# A nanobody against the mixed surface of RuvC

A surface that mixes charged, polar and oily groups poses a problem of balance. Covering a hydrophobic side chain is generally favorable, but covering its polar neighbor strips away water, at a cost that must be repaid. The crossover junction endodeoxyribonuclease RuvC of Thermosynechococcus vestitus presents such a surface, and the binder here is a nanobody. All structures and binding outcomes that follow are computer predictions, with no measurement behind them.

Target sequence: MRILGLDPGLATLGYGCIEVYRDTCQVRDFGVITTSADLPTGDRLQSLYNDLHTLIPILQPDLVALERLFFYRMSHTIGVAQARGVILLVLSQRHCPLLELTPPQVKQALTGYGNATKIEVQRAVQRELHLCTLPQPDDAADALAIALTASRHCGHING

Starting nanobody: QVQLQESGGGLVQPGGSLRLSCAASGFTGSIFRMSWVRQAPGEGREWVSAISVTINTPAYADSVKGRFTIARDNVKNTLYLLMDSLKSDDTAVYYCAREEFTADGFQGMIIWGQGTQVTVSS

A model of the two together, with the target as the first chain:
């Protein structure tokens, strides 16, 4: 089962793709999609749309996992909401199954604590995926964390 | 046997530019991620930049964003780091790294180059 985690953002969107087989998880790829702040918002959204339409057919995920919006982060969430809208559109057009997760769900699943620090989450991602170094950049690490949490949610439901 | 060899380091004045190269040999057709990591004297390793295999999209540490450019030449099997507007804080040994991912029982493997010294001094 292949799971693509996405950490939405207009300037930087993190992605992390894992392959889940029985009790093991393997990294397929992780990284970021970026748009230039020098471009008009419409062009940035178009660039993101095009990159997602390139990324998804290459990775061929069975499930896409996305972090749910926080309604308390209003001044810094406009770009996140815009990027999220483009993600949802692309997923709908490609008929990708979607799972939404909250930040406490991700932290709880990976560390056992809903209030874990970012570094504690990243170390858990490193251990679970057998990475030689902490995953970088942070947006890609967050996307891997979302994908790993989704794998546990699906494994719990299916098994 | 995959080997990575960095080159292009040297002494440069503040505000100057350098181009680092990382020549890769001995590998075939794997999915992999390429990155640059640096280590200043007396400090730990700091991630600088990476480039994704899937969509060839670069990522940069905040400390180098806007000044450094990562590029990959798949024909020459070479990774580049173009460094502009160099500062004394950029003084470090620069390492090229390749991360390989396997389908078999998953083990992350990372291959490091030997490093190339970059010194920014007036």
């Amino acid at each position: 089962m292949r799971i693509l985690g996405l950490d939405p953002g207009l300037a930087t969107l993190g992605y992390g793709c894992i392959e889940v087989y029985r009790d093991t998880c393997q990294v397929r790829d992780f990284g970021v999609i970026t748009t230039s702040a020098d471009l008009p918002t419409g062009d940035r959204l178009q660039s993101l749309y095009n990159d997602l339409h390139t990324l998804i057919p290459i990775l061929q995920p069975d499930l896409v996992a996305l972090e749910r919006l926080f309604f308390y982060r209003m001044s810094h969430t406009i770009g996140v909401a815009q990027a999220r809208g483009v993600i949802l559109l692309v997923l709908s057009q490609r008929h990708c199954p979607l799972l939404e997760l909250t930040p406490p769900q991700v932290k709880q699943a990976l560390t056992g604590y809903g209030n874990a620090t970012k570094i504690e989450v990243q170390r858990a991602v490193q251990r679970e995926l057998h990475l030689c170094t902490l995953p970088q950049p942070d947006d890609a690490a967050d996307a891997l964390a979302i994908a790993l949490t989704a794998s546990r949610h699906c494994g719990h439901i299916n098994g | 046997q995959v080997q990575l060899q960095e080159s292009g380091g040297g002494l440069v004045q503040p505000g100057g530019s350098l181009r680092l190269s990382c020549a890769a040999s001995g590998f075939t057709g794997s999915i992999f991620r390429m990155s640059w990591v640096r280590q200043a004297p007396g400090e730990g390793r700091e991630w600088v930049s990476a480039i994704s295999v899937t969509i060839n999209t670069p990522a940069y540490a905040d400390s180098v964003k806007g000044r450094f450019t990562i590029a990959r030449d798949n024909v020459k099997n070479t990774l580049y780091l173009l460094m502009d507007s160099l500062k004394s804080d950029d003084t470090a040994v620069y390492y090229c790294a390749r991360e390989e991912f396997t389908a078999d029982g998953f083990q992350g493997m990372i291959i490091w180059g030997q490093g190339t010294q970059v010194t920014v001094s007036s």

Numbering is sequential along each chain and follows no antibody scheme. Each step modifies the template, meaning the best design so far, and is compared with it.

## CDR2 and the neighboring loops

Step 1 makes A59L in the binder's CDR2. The starting nanobody cannot be placed reliably on RuvC, so its contacts, including those of Ala59, are unknown. The larger leucine is predicted to weaken binding and is not kept. The variant's placement is equally uncertain, leaving no structural explanation.

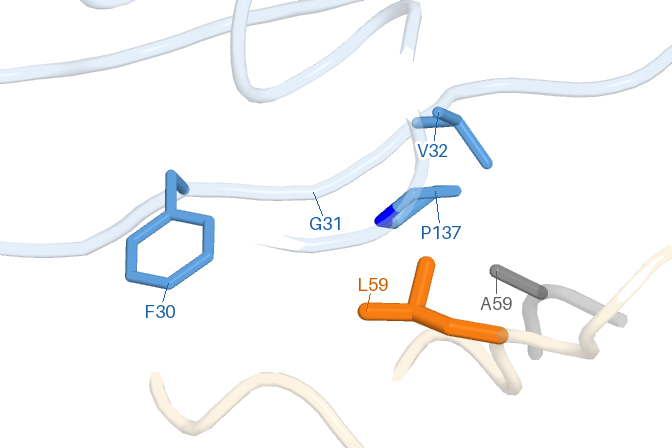
A59L near target Phe30, Val32 and Pro137, with the old side chain gray, the new one orange and target residues blue. Each close-up shows one of several predicted models, with close polar atoms joined by dashes; the text goes by what most predictions agree on, which may be fewer bonds.

Step 2 combines S52I and V53Y, replacing a small hydroxyl side chain with a branched hydrocarbon and its neighbor with an aromatic ring. The pair is predicted to be damaging, and the template stands. Added bulk may be responsible, but there are no dependable contacts to show it.

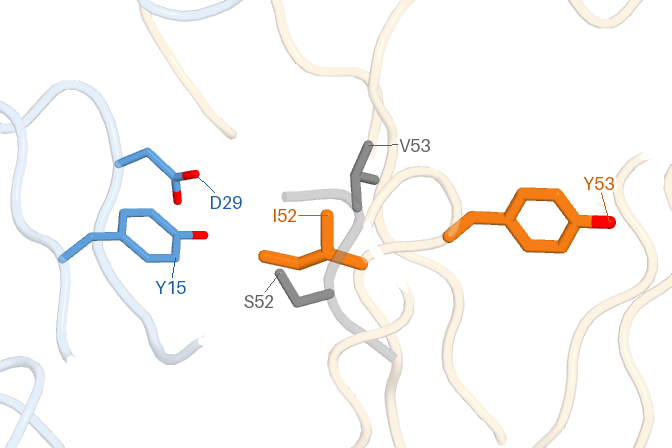
S52I and V53Y near target Tyr15 and Asp29, with the old binder laid onto the new pose.

Step 3 returns to binder Ala59 with A59Y. Tyrosine is predicted to be tolerated but brings no gain, so alanine stays. With the pose still unsettled, this says little about how much room the position has.

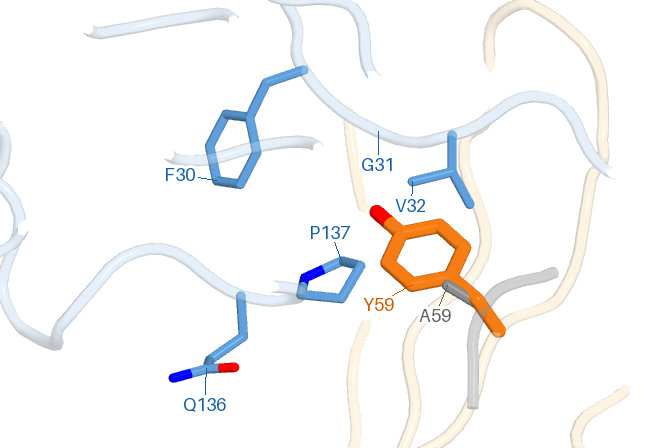
A59Y beside target Phe30, Val32, Gln136 and Pro137.

Step 4 pairs T54W, which puts a large indole in CDR2, with I110N, which makes a hydrophobic CDR3 position polar. Together they are predicted to weaken binding, and both are dropped. No reliable pose emerges, and either could be at fault.

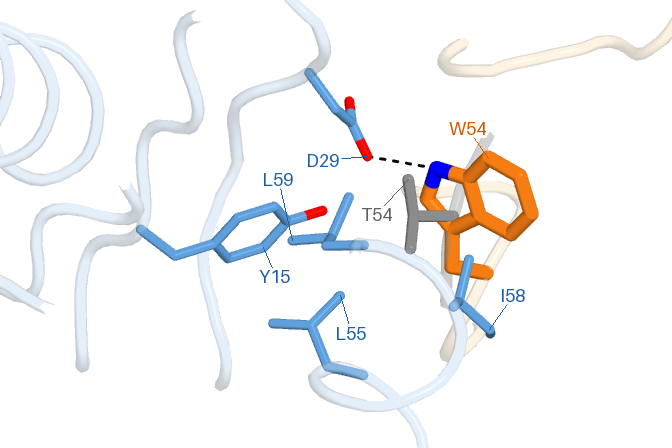
T54W among target Tyr15, Asp29, Leu55, Ile58 and Leu59.

Step 5 removes a side chain from CDR1 with S30G and adds a hydroxyl to a CDR3 ring with F106Y. The combination is predicted to be advantageous and becomes the template. The nanobody now has a well-defined pose, in which its Tyr106 rests against target Leu131 while its Gly30 makes no lasting contact. Glycine may ease a loop conformation, or tyrosine may suit a partly exposed position, but their effects cannot be separated.

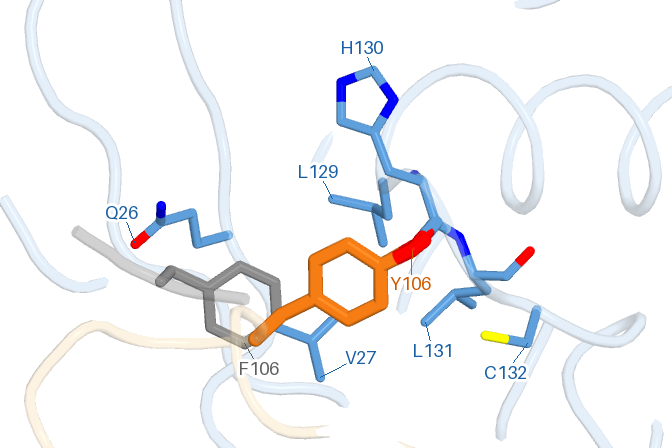
F106Y near target His130, Leu131 and Cys132, with the old binder laid onto the new pose.

## Around target Asp29 and Pro137

Step 6 introduces T54R and A59L. Binder Thr54 hydrogen-bonds to target Asp29 and lies against the target's helical Leu55 and Ile58, while binder Ala59 meets target Pro137. The pair is predicted to be severely damaging and is set aside. The pose becomes uncertain. Although arginine could in principle pair with aspartate, it may be too long for a space that fits threonine, and the leucine was already unfavorable alone.

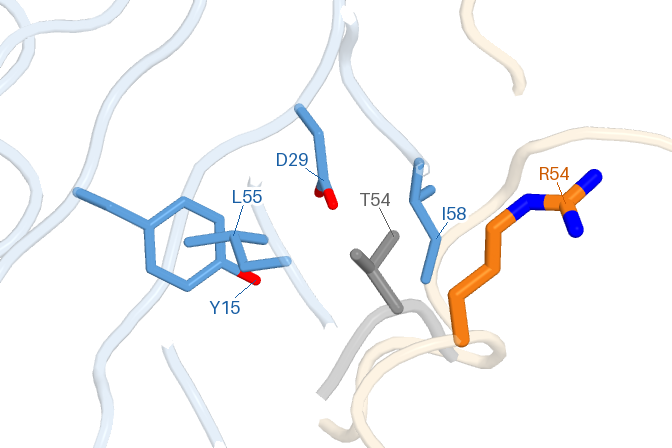
T54R among target Tyr15, Asp29, Leu55 and Ile58.

Step 7 places two methionines, S52M and Y106M. In the template, Ser52 hydrogen-bonds to target Tyr15 and Asp29, and Tyr106 contacts target Leu131. These substitutions are predicted to weaken binding greatly, and neither is retained. No clear pose survives. Methionine offers neither serine's hydroxyl nor tyrosine's flat ring, so both losses may count.

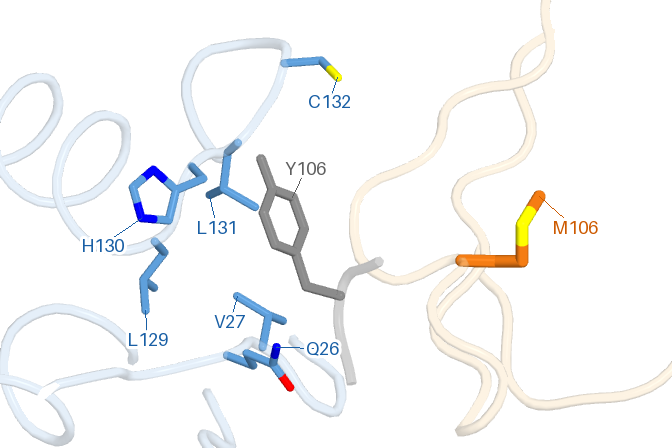
Y106M near target His130, Leu131 and Cys132, with the variant laid onto the earlier design's pose.

Step 8 applies A59Y to the current template, where Ala59 sits against target Pro137. This time tyrosine is predicted to be damaging, and alanine again stays. The variant has no dependable placement. A ring may crowd a spot suited to a methyl group, whereas in step 3 there was perhaps no settled fit to disturb.

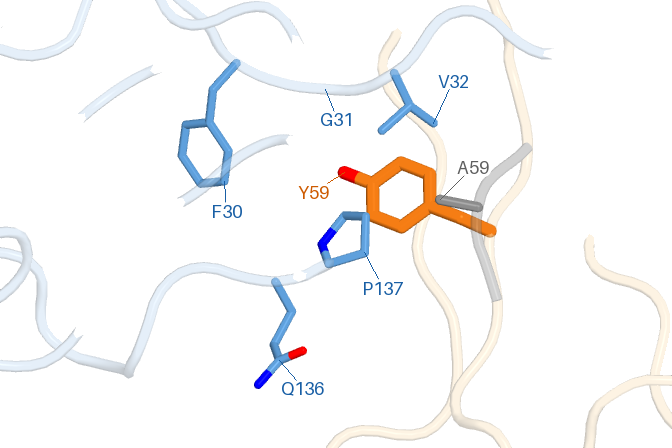
A59Y with target Phe30, Gly31, Val32, Gln136 and Pro137.

Step 9 combines R33V with S52K. The binder's Arg33, in CDR1, lies against target Phe30 and hydrogen-bonds to the backbone of target Gln136; its Ser52 bonds to target Tyr15 and Asp29. A large weakening of binding is predicted, so the template is unchanged. The complex is no longer well defined. Valine cannot reproduce arginine's reach or hydrogen bonding, and lysine probably fits poorly in serine's place despite the nearby negative charge.

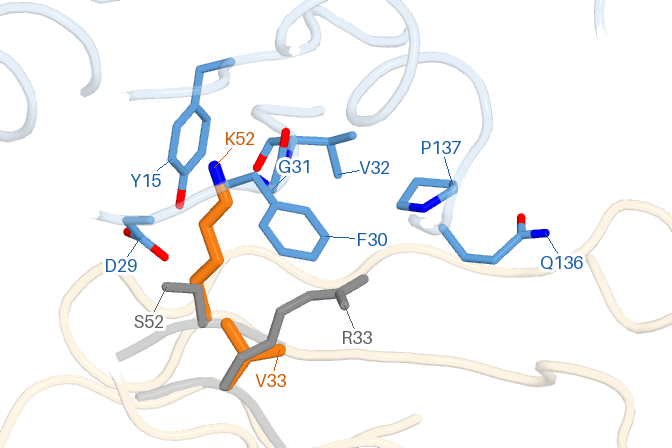
S52K and R33V near target Tyr15, Asp29, Phe30 and Gln136, with the variant laid onto the earlier design's pose.

## The target's strands and its Cys132 loop

Step 10 makes I31W in CDR1 and T57L in CDR2. Beforehand, binder Ile31 touches target Asp29, and binder Thr57 touches target Ile33 and Thr34. The pair is predicted to strengthen binding greatly and becomes the template.

The pose shifts, bringing binder Trp31 against target Arg28 and binder Leu57 against target Tyr15. Binder Phe101 leaves target Asp29 and gains target Leu131, while binder Ile55 loses contact with target Ile33 and Thr54. An indole offers a broad, electron-rich face to arginine, and leucine is a more natural neighbor than a carboxylate for phenylalanine. Both changes plausibly help, though this step alone cannot divide the credit between the substitutions.

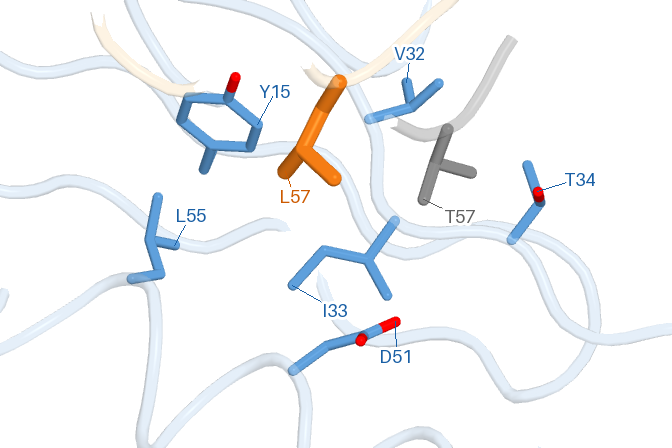
T57L with target Tyr15, Val32, Ile33 and Thr34.

Step 11 introduces S52G and I110P. Binder Ser52 now hydrogen-bonds to target Asp29, and binder Ile110 leans on target Cys132. The result is predicted to be highly damaging and is discarded. Its pose is unresolved. Glycine removes the hydroxyl, while proline constrains the backbone and may distort CDR3; either could explain the loss.

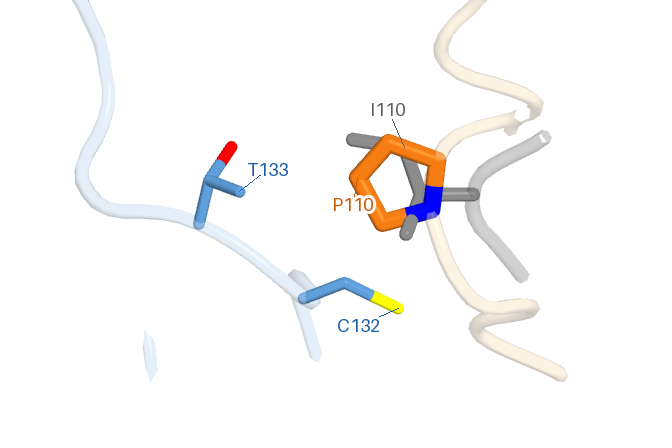
I110P beside target Cys132 and Thr133.

Step 12 reverses a charge with R33E, at the arginine that contacts target Phe30 and the backbone of target Gln136. By itself, this is predicted to weaken binding sharply, so arginine remains. The variant cannot be placed with confidence. Glutamate is shorter, cannot donate a hydrogen bond to a backbone carbonyl and is poorly matched to an aromatic face, so it probably forfeits both interactions.

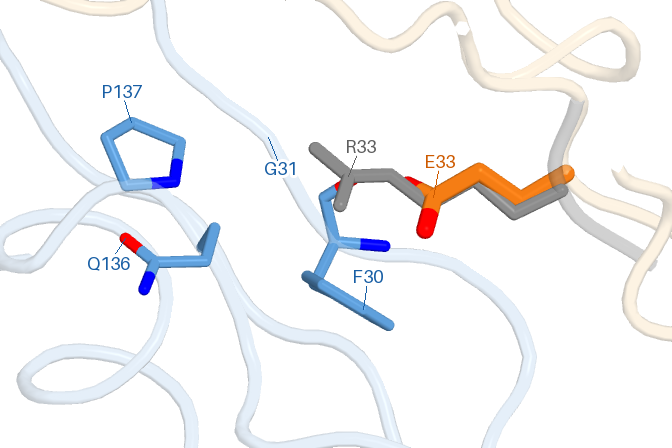
R33E near target Phe30 and Gln136, with the variant laid onto the earlier design's pose.

Step 13 makes P58L, replacing a CDR2 proline that only grazes target Val32. Leucine is predicted to be very damaging and is not adopted. The defined pose disappears, which so slight a contact does not explain. Proline may instead hold the neighboring binder residues in shape.

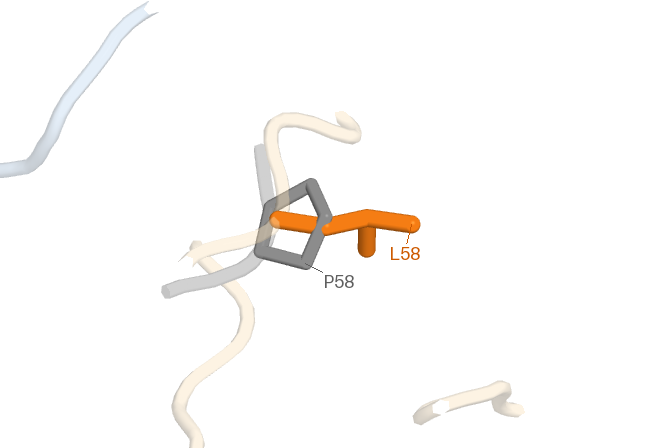
P58L, with no target residue close enough to be drawn.

Step 14 pairs T54D with E99N. Binder Thr54 now only brushes target Asp29 and Ile58. Binder Glu99, in CDR3, lies against target Cys132 and hydrogen-bonds to its backbone and to target Thr133. The substitutions are predicted to weaken binding greatly, and the template holds. No reliable contacts remain to inspect. The new aspartate may repel target Asp29, and the shorter, neutral asparagine may fail to keep glutamate's bonds.

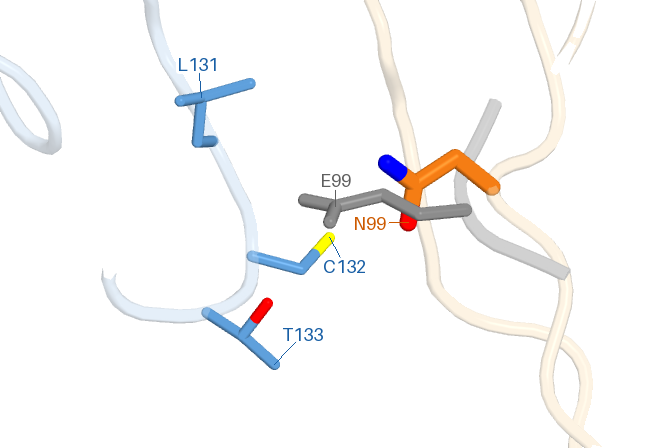
E99N near target Leu131, Cys132 and Thr133, with the variant laid onto the earlier design's pose.

## Beside target His130 and Tyr15

Step 15 adds a methyl group with G105A, at a CDR3 glycine that skims target His130. The substitution is predicted to be tolerated, with no clear benefit, and is not carried forward. Binder Ala105 makes a glancing contact with target Gln26, and binder Trp31 gains one with target Leu59. The position seems peripheral enough to accept a small addition.

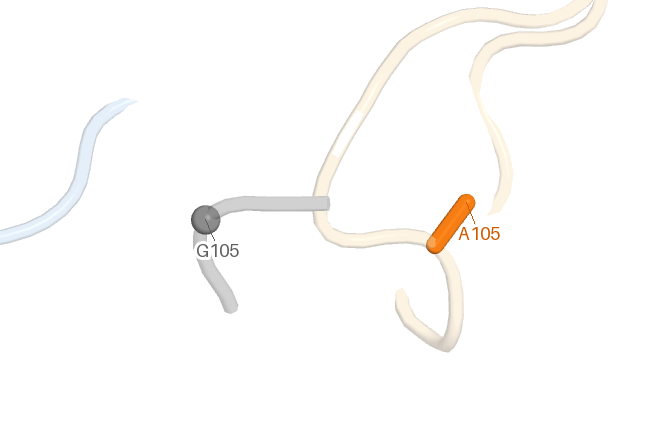
G105A, with the old binder laid onto the new pose and no target residue near enough to be drawn.

Step 16 makes L57T, restoring threonine where the binder's leucine rests on target Tyr15. This is predicted to strengthen binding and gives a new template. Binder Thr57 hydrogen-bonds to target Tyr15 and the backbone of target Val32. Nearby, binder Val53 now meets target Asp29, while binder Thr54 bonds to that aspartate through its backbone and contacts target Leu55. The hydroxyl appears to satisfy polar groups that leucine cannot, seating CDR2 more closely. The design now differs from that of step 5 only by I31W, which assigns the gain between them to tryptophan.

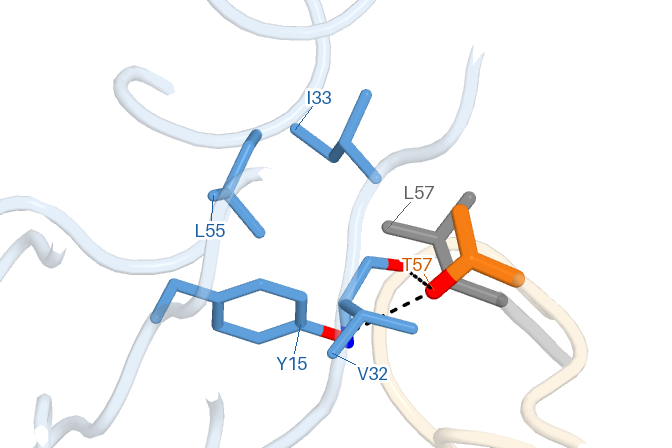
L57T with target Tyr15, Val32, Ile33 and Leu55.

## The interface as a whole

The best design is that of step 16. It carries S30G, I31W and F106Y, and is predicted to bind far more strongly than the start, with a confidently modelled interface.

Final nanobody: QVQLQESGGGLVQPGGSLRLSCAASGFTGGWFRMSWVRQAPGEGREWVSAISVTINTPAYADSVKGRFTIARDNVKNTLYLLMDSLKSDDTAVYYCAREEFTADGYQGMIIWGQGTQVTVSS

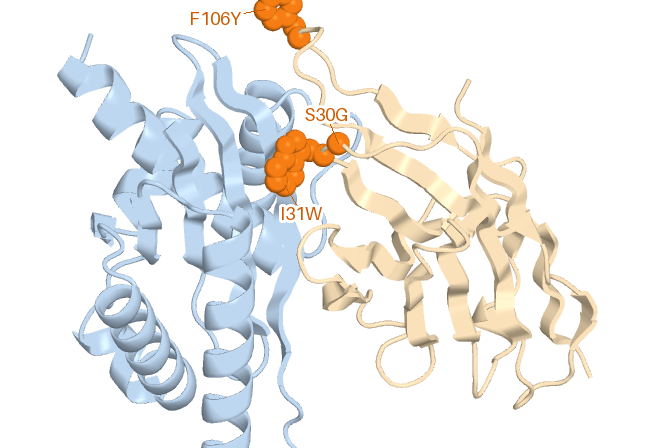
The final complex, with the target pale blue, the binder pale orange and side chains that differ from the start as orange spheres.

In CDR1, the predictions favor tryptophan at position 31 against target Arg28, and arginine at 33 to reach target Phe30 and the Gln136 backbone. In CDR2, they favor small hydroxyl side chains at 52, 54 and 57, which between them bond to target Tyr15, Asp29 and the Val32 backbone. Binder Thr54 and Ile55 cover the target's helix, while binder Ala59 and framework Trp47 meet target Pro137.

In CDR3, the favored design uses Glu99 to hydrogen-bond with target Cys132 and Thr133, and hydrophobic Phe101 and Ile110 to cover target Val27, Phe30, Leu131 and Cys132. The backbones of its Tyr106 and Gly108 bond to target His130.

The predictions argue against charge reversal at binder position 33, leucine at 57 or 58, and bulk at 59. They also disfavor the replacements tried at 52, 54, 99 and 110, although that evidence comes only from paired substitutions. Overall, they favor a broad aromatic face at target Arg28 and compact hydrogen-bonding side chains around target Tyr15 and Asp29.